A tryptophan on a loop near the N-terminus is the most distinctive residue of this site, on a putative ModE-family transcriptional regulator from Brevundimonas. The binder was a 125-residue nanobody, numbered sequentially rather than by an antibody scheme. Nothing was measured: the structures were predicted, and each effect came from comparing computed interfaces.

Target sequence: MSDAPRLWFQIRIGEGRFGPGKAELLAHIRDTGSISAAARAMSMSYRRAWTLLDAVNALTGVPVVETERGGASGGGAKLTPRGEALLAAYEQLRAALDVTAASTLRDLAAMDPAGE

Starting nanobody: QVQLQESGGGLVQPGGSLRLSCAASGLISSIKTMGWFRQAPGKEREFVAMILTRYPYTDYADSVKGRFTISRDNGKNTVYLQMDSLKPEDTAVYYCAASPREWDDLDHPEDYNSWGQGTQVTVSS

Co-folded model of the target and the binder:
């Protein structure tokens, strides 16, 4: 089967960027409450996850994640209000783009899937 | 599952050019990103360039931007690294890498799960 058409995008913020990788990491942290669990879900090391979080903090100028009281290794973490706002904006944009593009992507998929 | 084979390395004078090739085989459909890394003796493997296989998105390390160009062959699973204006500090073993991830933040070796054996590039007078 051929791959179906789909959207891929990133948001440029100054010299930085916020795209699928950073968004997925924030979403996993929100959903699991743990940077370690989020890193495992994405098959990356804890250190690599913090490197990406530092890059997101640079985009916002403020922390996007906070560790909870008692911050046991791999324990509590949650998005800050700025982190929640950034992720929500990205997810709302993605959802709106998916809705807007739906008929176009269907039309592209119905075209000859390129000599197959 | 994925096999990667580099070629095109060699000895070149400063200011010269080389073109590296990386041919992918095996479970090709799993490859969403291909990249080039390099490792000088006694140093860590460092990012050089990456390209998404389904979109015209590329990224480069600052140290090679403007001198190196990553590209891919239409209809084939081959990626190239054109290396122009070579400097002695570009001397390294260059590795091709592949990843099933389709992200724009794939500039670290752990982001890649398949690697070639490397090809030596030596820039010396």
């Amino acid at each position: 089967m051929s791959d179906a058409p789909r959207l891929w995008f990133q948001i440029r913020i100054g010299e930085g960027r916020f795209g699928p990788g950073k968004a997925e990491l924030l979403a996993h942290i929100r959903d699991t409450g743990s940077i370690s669990a989020a890193a495992r879900a994405m098959s990356m090391s804890y250190r690599r996850a913090w490197t990406l979080l530092d890059a997101v903090n640079a985009l916002t100028g403020v922390p996007v994640v906070e560790t909870e009281r008692g911050g046991a290794s791999g324990g509590g973490a949650k998005l800050t209000p700025r982190g929640e706002a950034l992720l929500a904006a990205y997810e709302q944009l993605r959802a709106a783009l998916d809705v807007t593009a739906a008929s176009t992507l269907r039309d592209l998929a119905a075209m000859d899937p390129a000599g197959e | 599952q994925v096999q990667l084979q580099e070629s095109g390395g060699g000895l070149v004078q400063p200011g010269g050019s080389l073109r590296l090739s990386c041919a992918a085989s095996g479970l090709i459909s799993s490859i969403k990103t291909m990249g080039w890394f390099r490792q000088a003796p006694g140093k860590e493997r460092e990012f050089v360039a990456m390209i998404l296989t389904r979109y015209p998105y590329t990224d480069y390390a600052d140290s090679v931007k403007g001198r190196f160009t990553i590209s891919r062959d239409n209809g084939k699973n081959t990626v190239y690294l054109q290396m122009d204006s070579l400097k002695p500090e570009d001397t390294a073993v260059y590795y091709c890498a592949a990843s099933p991830r389709e992200w724009d933040d794939l500039d670290h070796p752990e982001d890649y799960n398949s690697w070639g054996q490397g090809t030596q590039v030596t820039v010396s007078s």

At the start, the binder's CDR2 lay against target Trp8 and Arg17, while CDR3 reached target Gly21, Lys22, Met42 and Arg48. Each round applied replacements to the current lead, the best design up to that point.

## Round 1: Arg101His/Asp104Trp

In CDR3, Arg101 hydrogen-bonded to the backbone of target Met42 and Ser43, while Asp104 lay against target Trp8 and Gly19 and hydrogen-bonded to Gln10 and Arg17. The complex bearing Arg101His/Asp104Trp was predicted to be far looser than the starting one. No reliable pose emerged. An indole may be too bulky for the aspartate's place, though neither replacement was tested alone.

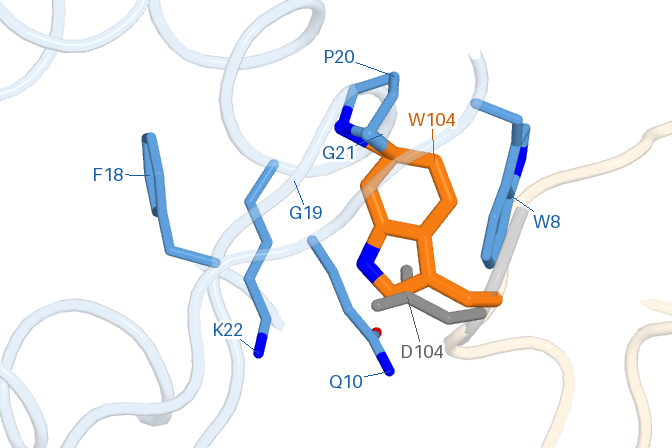
Asp104Trp near target Trp8, Gln10 and Gly19, with the old side chain gray, the new one orange and the target's residues blue. In every panel, a dashed line is a polar contact in that particular model; the text counts only contacts that most of the models share.

## Round 2: Glu102Asp

Glu102, in CDR3, formed a salt bridge with target Arg6. For the Glu102Asp variant, predicted binding strength held about steady, and the lead stayed. The shorter acid gave up the bridge but made a backbone hydrogen bond with target Trp8, perhaps an even trade.

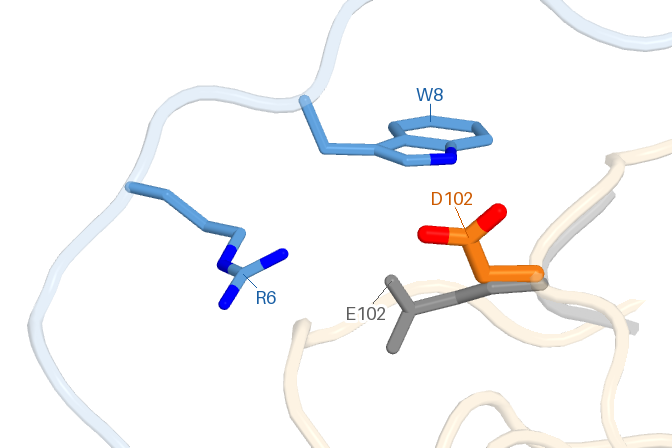
Glu102Asp with target Arg6 and Trp8.

## Round 3: Leu52Pro/Asp111Tyr

The binder's Leu52, in CDR2, rested on target Trp8, and Asp111, in CDR3, paired with target Arg48. Together the replacements weakened the modelled interaction. Proline made no stable contact, tyrosine settled against target Met44, and the binder's Asp105 and Asp107 also lost their bonds to Arg48. Either the lost packing or the lost charge pairing could have been responsible.

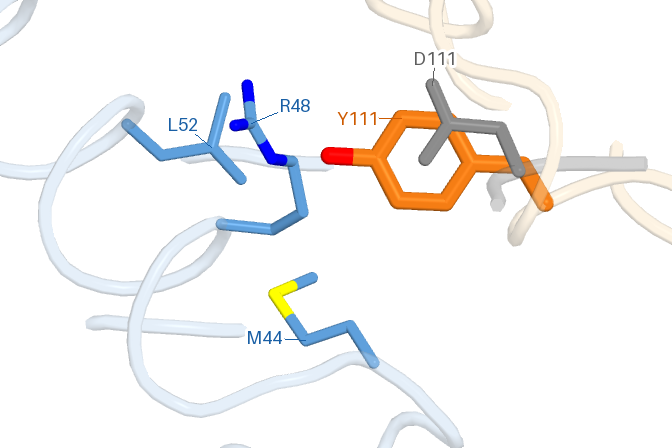
Asp111Tyr with target Met44, Arg48 and Leu52.

## Round 4: Asp105Gln

Asp105, in CDR3, formed salt bridges with target Arg17 and Lys22, lay against target Lys22 and Leu52, and made a backbone hydrogen bond with Arg48. The prediction for Asp105Gln was improved binding, and it became the current lead.

Glutamine kept the packing and hydrogen-bonded to target Lys22. Next door, the binder's Asp104 left target Trp8 and Gln10 to engage Lys22 and the backbone at Gly19 and Lys22. A neutral amide may suit a spot beside a leucine better than a charge does, and the neighbor's new bonds may have helped.

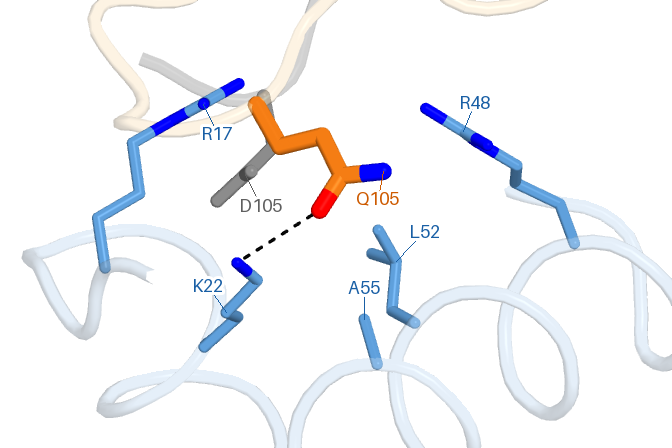
Asp105Gln with target Arg17, Lys22, Arg48 and Leu52.

## Round 5: Trp103Gln

Trp103, in CDR3, covered target Gly21, Met42 and Met44. With Trp103Gln, the modelled complex was much looser than with the current lead, and it had no dependable pose. A glycine and two methionines offer a surface suited to a flat ring, which a flexible polar side chain probably could not cover.

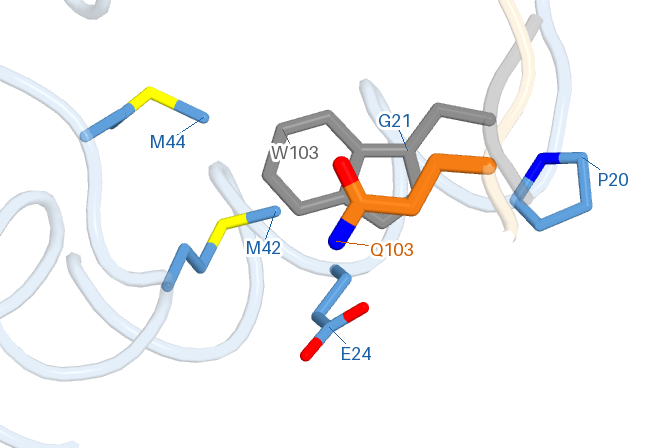
Trp103Gln with target Gly21, Met42 and Met44.

## Round 6: Arg54Asp/Asp111Glu

Arg54, in CDR2, pressed against target Arg6 despite their like charges, and Asp111 paired with target Arg48. For this variant, computed binding strength fell sharply.

Both new acids formed salt bridges, Asp54 with target Arg6 and Glu111 with target Arg48. However, the binder's Asp104 and Gln105 stopped packing against target Lys22, and Arg101 lost its bond to target Ser43. The longer acid may have displaced CDR3, but this pair alone could not establish that.

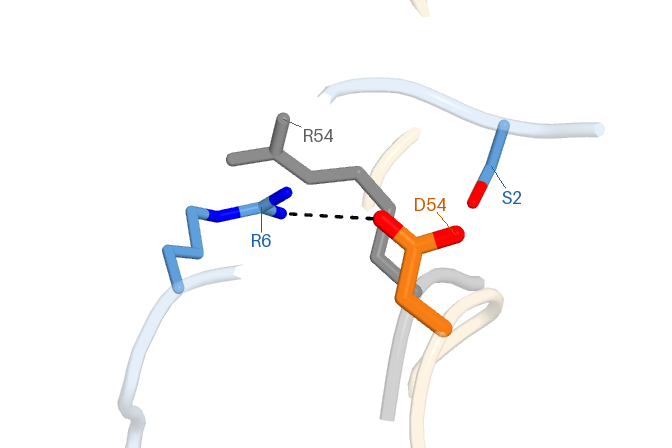
Arg54Asp with target Ser2 and Arg6.

## Round 7: Asp111Gly

This round changed only Asp111, the salt-bridge partner of target Arg48. Asp111Gly greatly weakened the predicted interaction, leaving no trustworthy pose. Glycine removes the charge and loosens the backbone. Since the variants with tyrosine and glutamate had also fared badly, albeit with other changes, both the charge and the short reach of aspartate probably mattered.

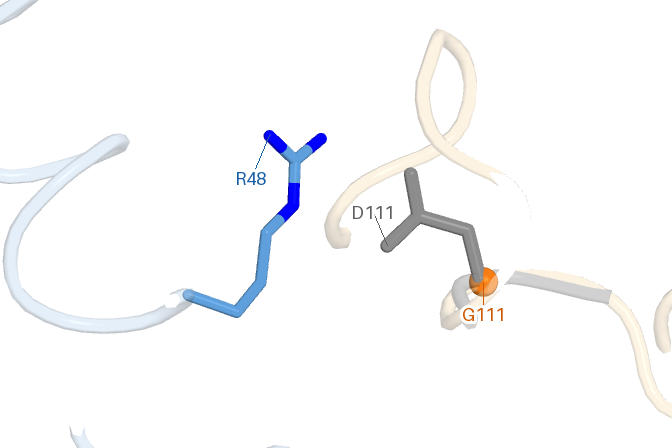
Asp111Gly with target Arg48, the variant laid onto the earlier design's pose.

## Round 8: Tyr55Arg

Tyr55, in CDR2, lay against target Arg6 and Trp8 and hydrogen-bonded to Arg6. The model indicated impaired binding for Tyr55Arg. Arginine still touched Trp8, but neither it nor the binder's Arg54 packed against Arg6 any longer. Trading a ring for another positive charge beside a target arginine was the likely cost.

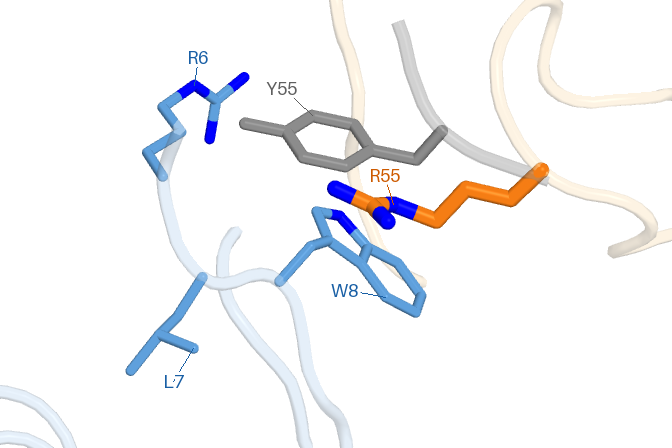
Tyr55Arg with target Arg6, Leu7 and Trp8.

## Round 9: Thr53Val/Arg101Tyr

Thr53, in CDR2, had no lasting target contact, while Arg101 hydrogen-bonded to the backbone of target Met42 and Ser43. The complex bearing both replacements was predicted to be about as tight as the lead's, and neither was kept. Valine stayed out of contact and tyrosine only grazed those two residues, suggesting that the arginine's hydrogen bonds were dispensable.

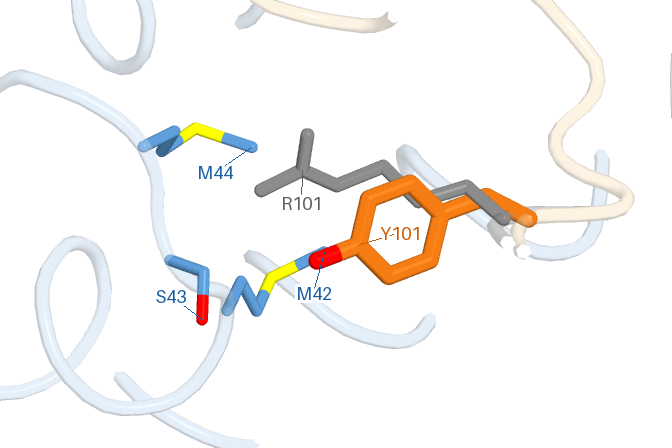
Arg101Tyr with target Met42, Ser43 and Met44.

## Round 10: Asp107Lys

Asp107, in CDR3, was another salt-bridge partner of target Arg48. For the Asp107Lys variant, expected binding strength dropped steeply, and the model could not place the binder with confidence. The charge reversal presumably turned attraction to Arg48 into repulsion.

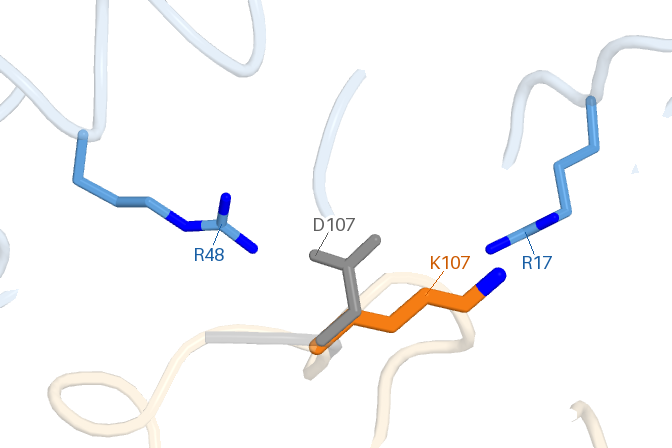
Asp107Lys with target Arg17 and Arg48, the variant laid onto the earlier design's pose.

## Round 11: Arg54Ser

Arg54 still sat against the like-charged target Arg6. Arg54Ser left the predicted interaction essentially unchanged and was not kept. Serine hardly reached Arg6, which paired with the binder's Glu102 but also lay near Lys32 of CDR1. Relief from one repulsion may have been offset by lost packing and that new like-charge neighbor.

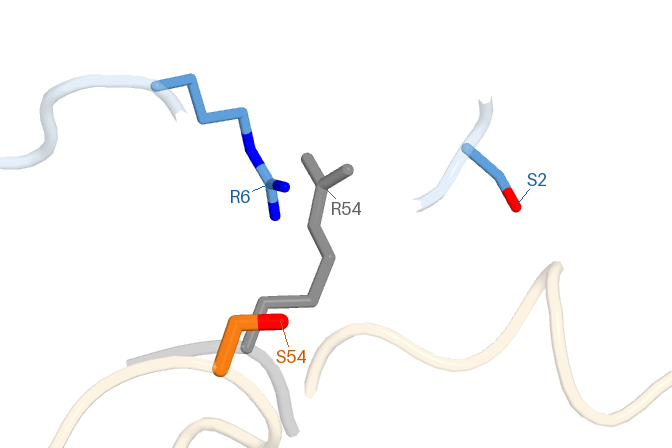
Arg54Ser with target Ser2 and Arg6.

## Round 12: Arg54Asp/Tyr55Phe

Both old residues leaned on target Arg6, with Tyr55 also hydrogen-bonding to it and touching target Trp8. The computed result was improved binding, and the pair entered the current lead.

Asp54 formed a salt bridge with Arg6, and Phe55 lay across target Arg6, Leu7 and Trp8. Charge pairing and broader ring contact plausibly helped, though the credit could not be divided. Asp54 had also been present in round 6, which pointed suspicion for that loss toward Glu111.

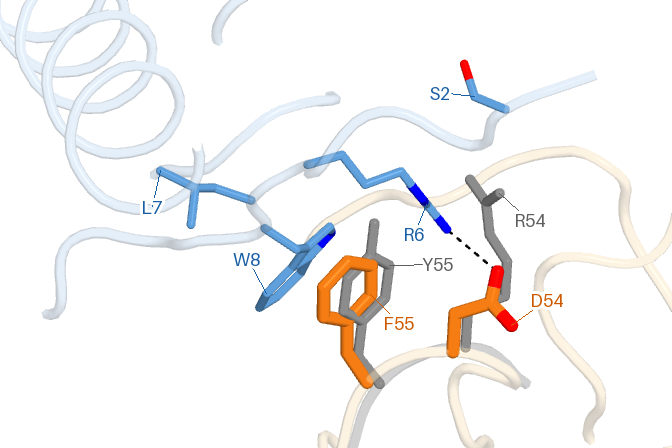
Arg54Asp/Tyr55Phe with target Arg6, Leu7 and Trp8.

## Round 13: Tyr57Glu

Tyr57, in CDR2, rested on target Trp8, Gln10 and Arg17 and hydrogen-bonded to the last two. The complex bearing Tyr57Glu was predicted to be tighter, making this the current lead.

Glutamate kept the Trp8 packing and the Gln10 bond while adding a salt bridge to Arg17. The binder's Thr58 gained a backbone hydrogen bond with Arg17, and Asp59 packed against it. A slimmer, charged side chain apparently let this stretch close around the arginine.

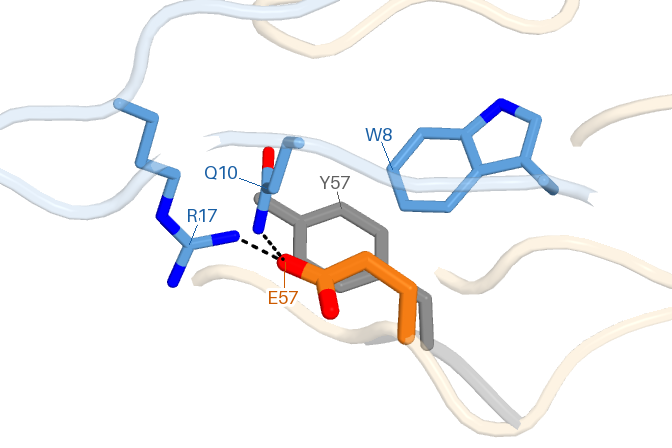
Tyr57Glu with target Trp8, Gln10 and Arg17.

## Round 14: Thr58Ser/Asp107Glu

Thr58, in CDR2, made a backbone hydrogen bond with target Arg17, and Asp107 paired with target Arg48. For this conservative variant, modelled binding strength declined. Both interactions survived, so the contacts did not explain the loss.

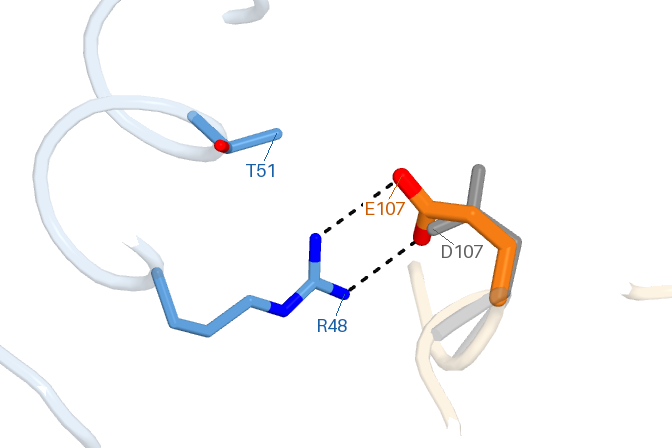
Asp107Glu with target Arg48 and Thr51.

## Round 15: Asp104Tyr/Leu106Ile

In CDR3, Asp104 nestled against target Phe18, Gly19, Pro20 and Lys22, hydrogen-bonding to the backbone of Gly19, Gly21 and Lys22 and forming a salt bridge with Lys22. Leu106 only brushed target Arg48. The pair severely weakened the predicted interaction.

Isoleucine remained marginal, while tyrosine abandoned that network for target Arg17, which lost its contacts with the binder's Thr58 and Asp59. Position 104 was the likelier culprit, though not isolated. Backbone NH groups at a helix's start are well suited to a small carboxylate, and a ring cannot substitute.

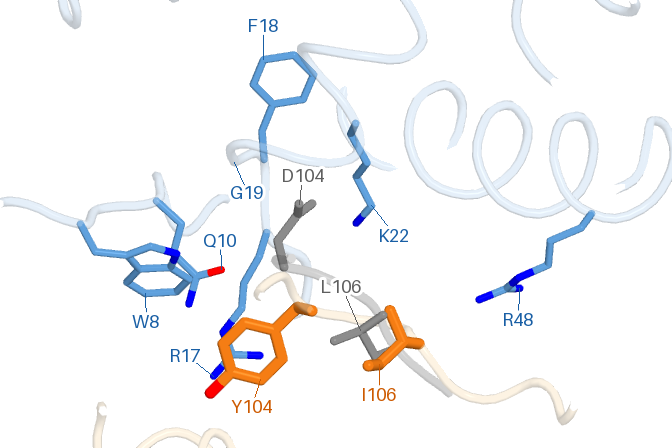
Asp104Tyr/Leu106Ile with target Arg17, Gly19, Lys22 and Arg48.

## Round 16: Trp103Tyr/His108Glu

Trp103 covered target Gly21, Met42 and Met44, and His108, also in CDR3, rested on target Arg48. Predicted binding was about unaltered, so the lead stayed.

Tyrosine packed against target Pro20, Gly21 and Met42 and hydrogen-bonded to Glu24. Glu108 bridged to target Arg47 and Arg48, and the binder's Glu110 also reached Arg47. Another aromatic seemed acceptable at 103, although the added salt bridges could have masked a cost.

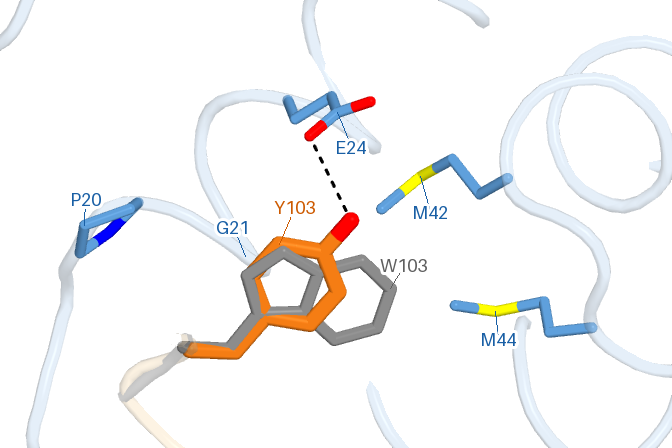
Trp103Tyr with target Pro20, Gly21, Glu24 and Met42.

## Round 17: Pro100Ser

Pro100, in CDR3, made no consistent contact with the target. The modelled complex with Pro100Ser was about as tight as the lead's, and the replacement was not kept. Serine made no steady contact either, and the loop apparently did not need proline's rigidity.

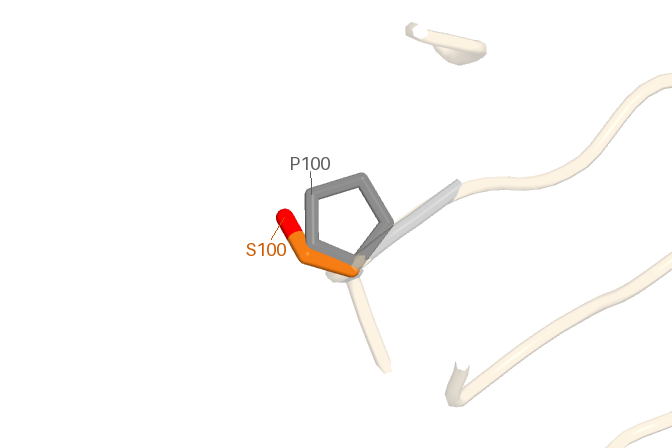
Pro100Ser, with no target residue close enough to be drawn.

## Round 18: Leu52Pro/Phe55Met

The binder's Leu52 rested on target Trp8, and Phe55 spanned target Arg6, Leu7 and Trp8. For this variant, predicted binding strength shrank greatly.

Proline again lost contact, and methionine touched only Trp8. The binder's Glu57 lost its Trp8 packing and its salt bridge to target Arg17, and Thr58 lost its bond there too. Proline may have distorted CDR2, but the missing ring could also have contributed.

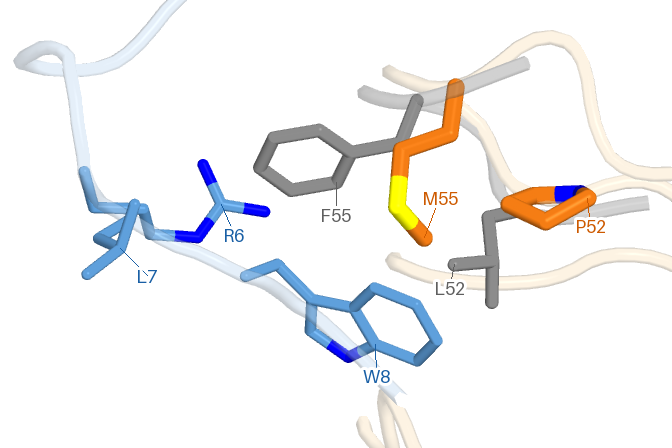
Leu52Pro/Phe55Met with target Arg6, Leu7 and Trp8.

## What the predictions favor

The best design was the lead from round 13, carrying Arg54Asp/Tyr55Phe/Tyr57Glu/Asp105Gln. Its interface was modelled with confidence, and it was predicted to bind far better than the starting nanobody.

Final nanobody: QVQLQESGGGLVQPGGSLRLSCAASGLISSIKTMGWFRQAPGKEREFVAMILTDFPETDYADSVKGRFTISRDNGKNTVYLQMDSLKPEDTAVYYCAASPREWDQLDHPEDYNSWGQGTQVTVSS

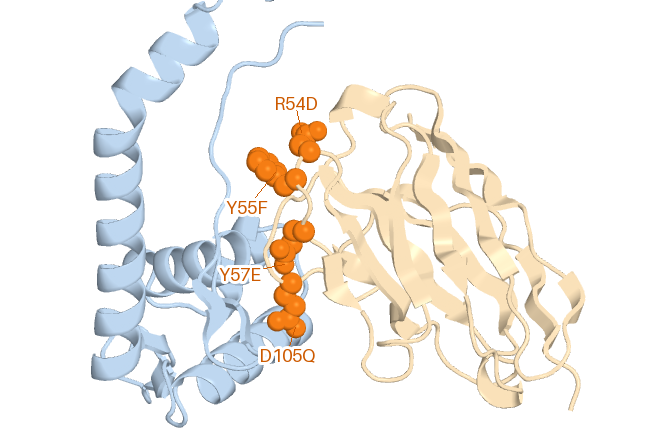
The final complex, with the target pale blue, the binder pale orange and the side chains that differ from the start as orange spheres.

For CDR2, the predictions favored Leu52 and an aromatic at 55 against target Trp8, flanked by acids: Asp54 facing target Arg6, and Glu57 and Asp59 facing target Arg17.

For CDR3, they favored an aromatic at 103 over target Gly21 and Met42, a small acid at 104 against the target backbone from Gly19 to Lys22, and neutral glutamine at 105 beside target Lys22 and Leu52. Aspartates at 107 and 111 suited target Arg48. Binder positions 53, 100, 101 and 102 tolerated some change.

The predictions argued against positive charge at binder positions 55 and 107, loss of the ring at 103, and loss of the acid at 111. On the weaker evidence of paired replacements, they also disfavored proline at 52, bulky rings at 104, and lengthening either aspartate at 107 or 111 to glutamate, even when its salt bridge survived.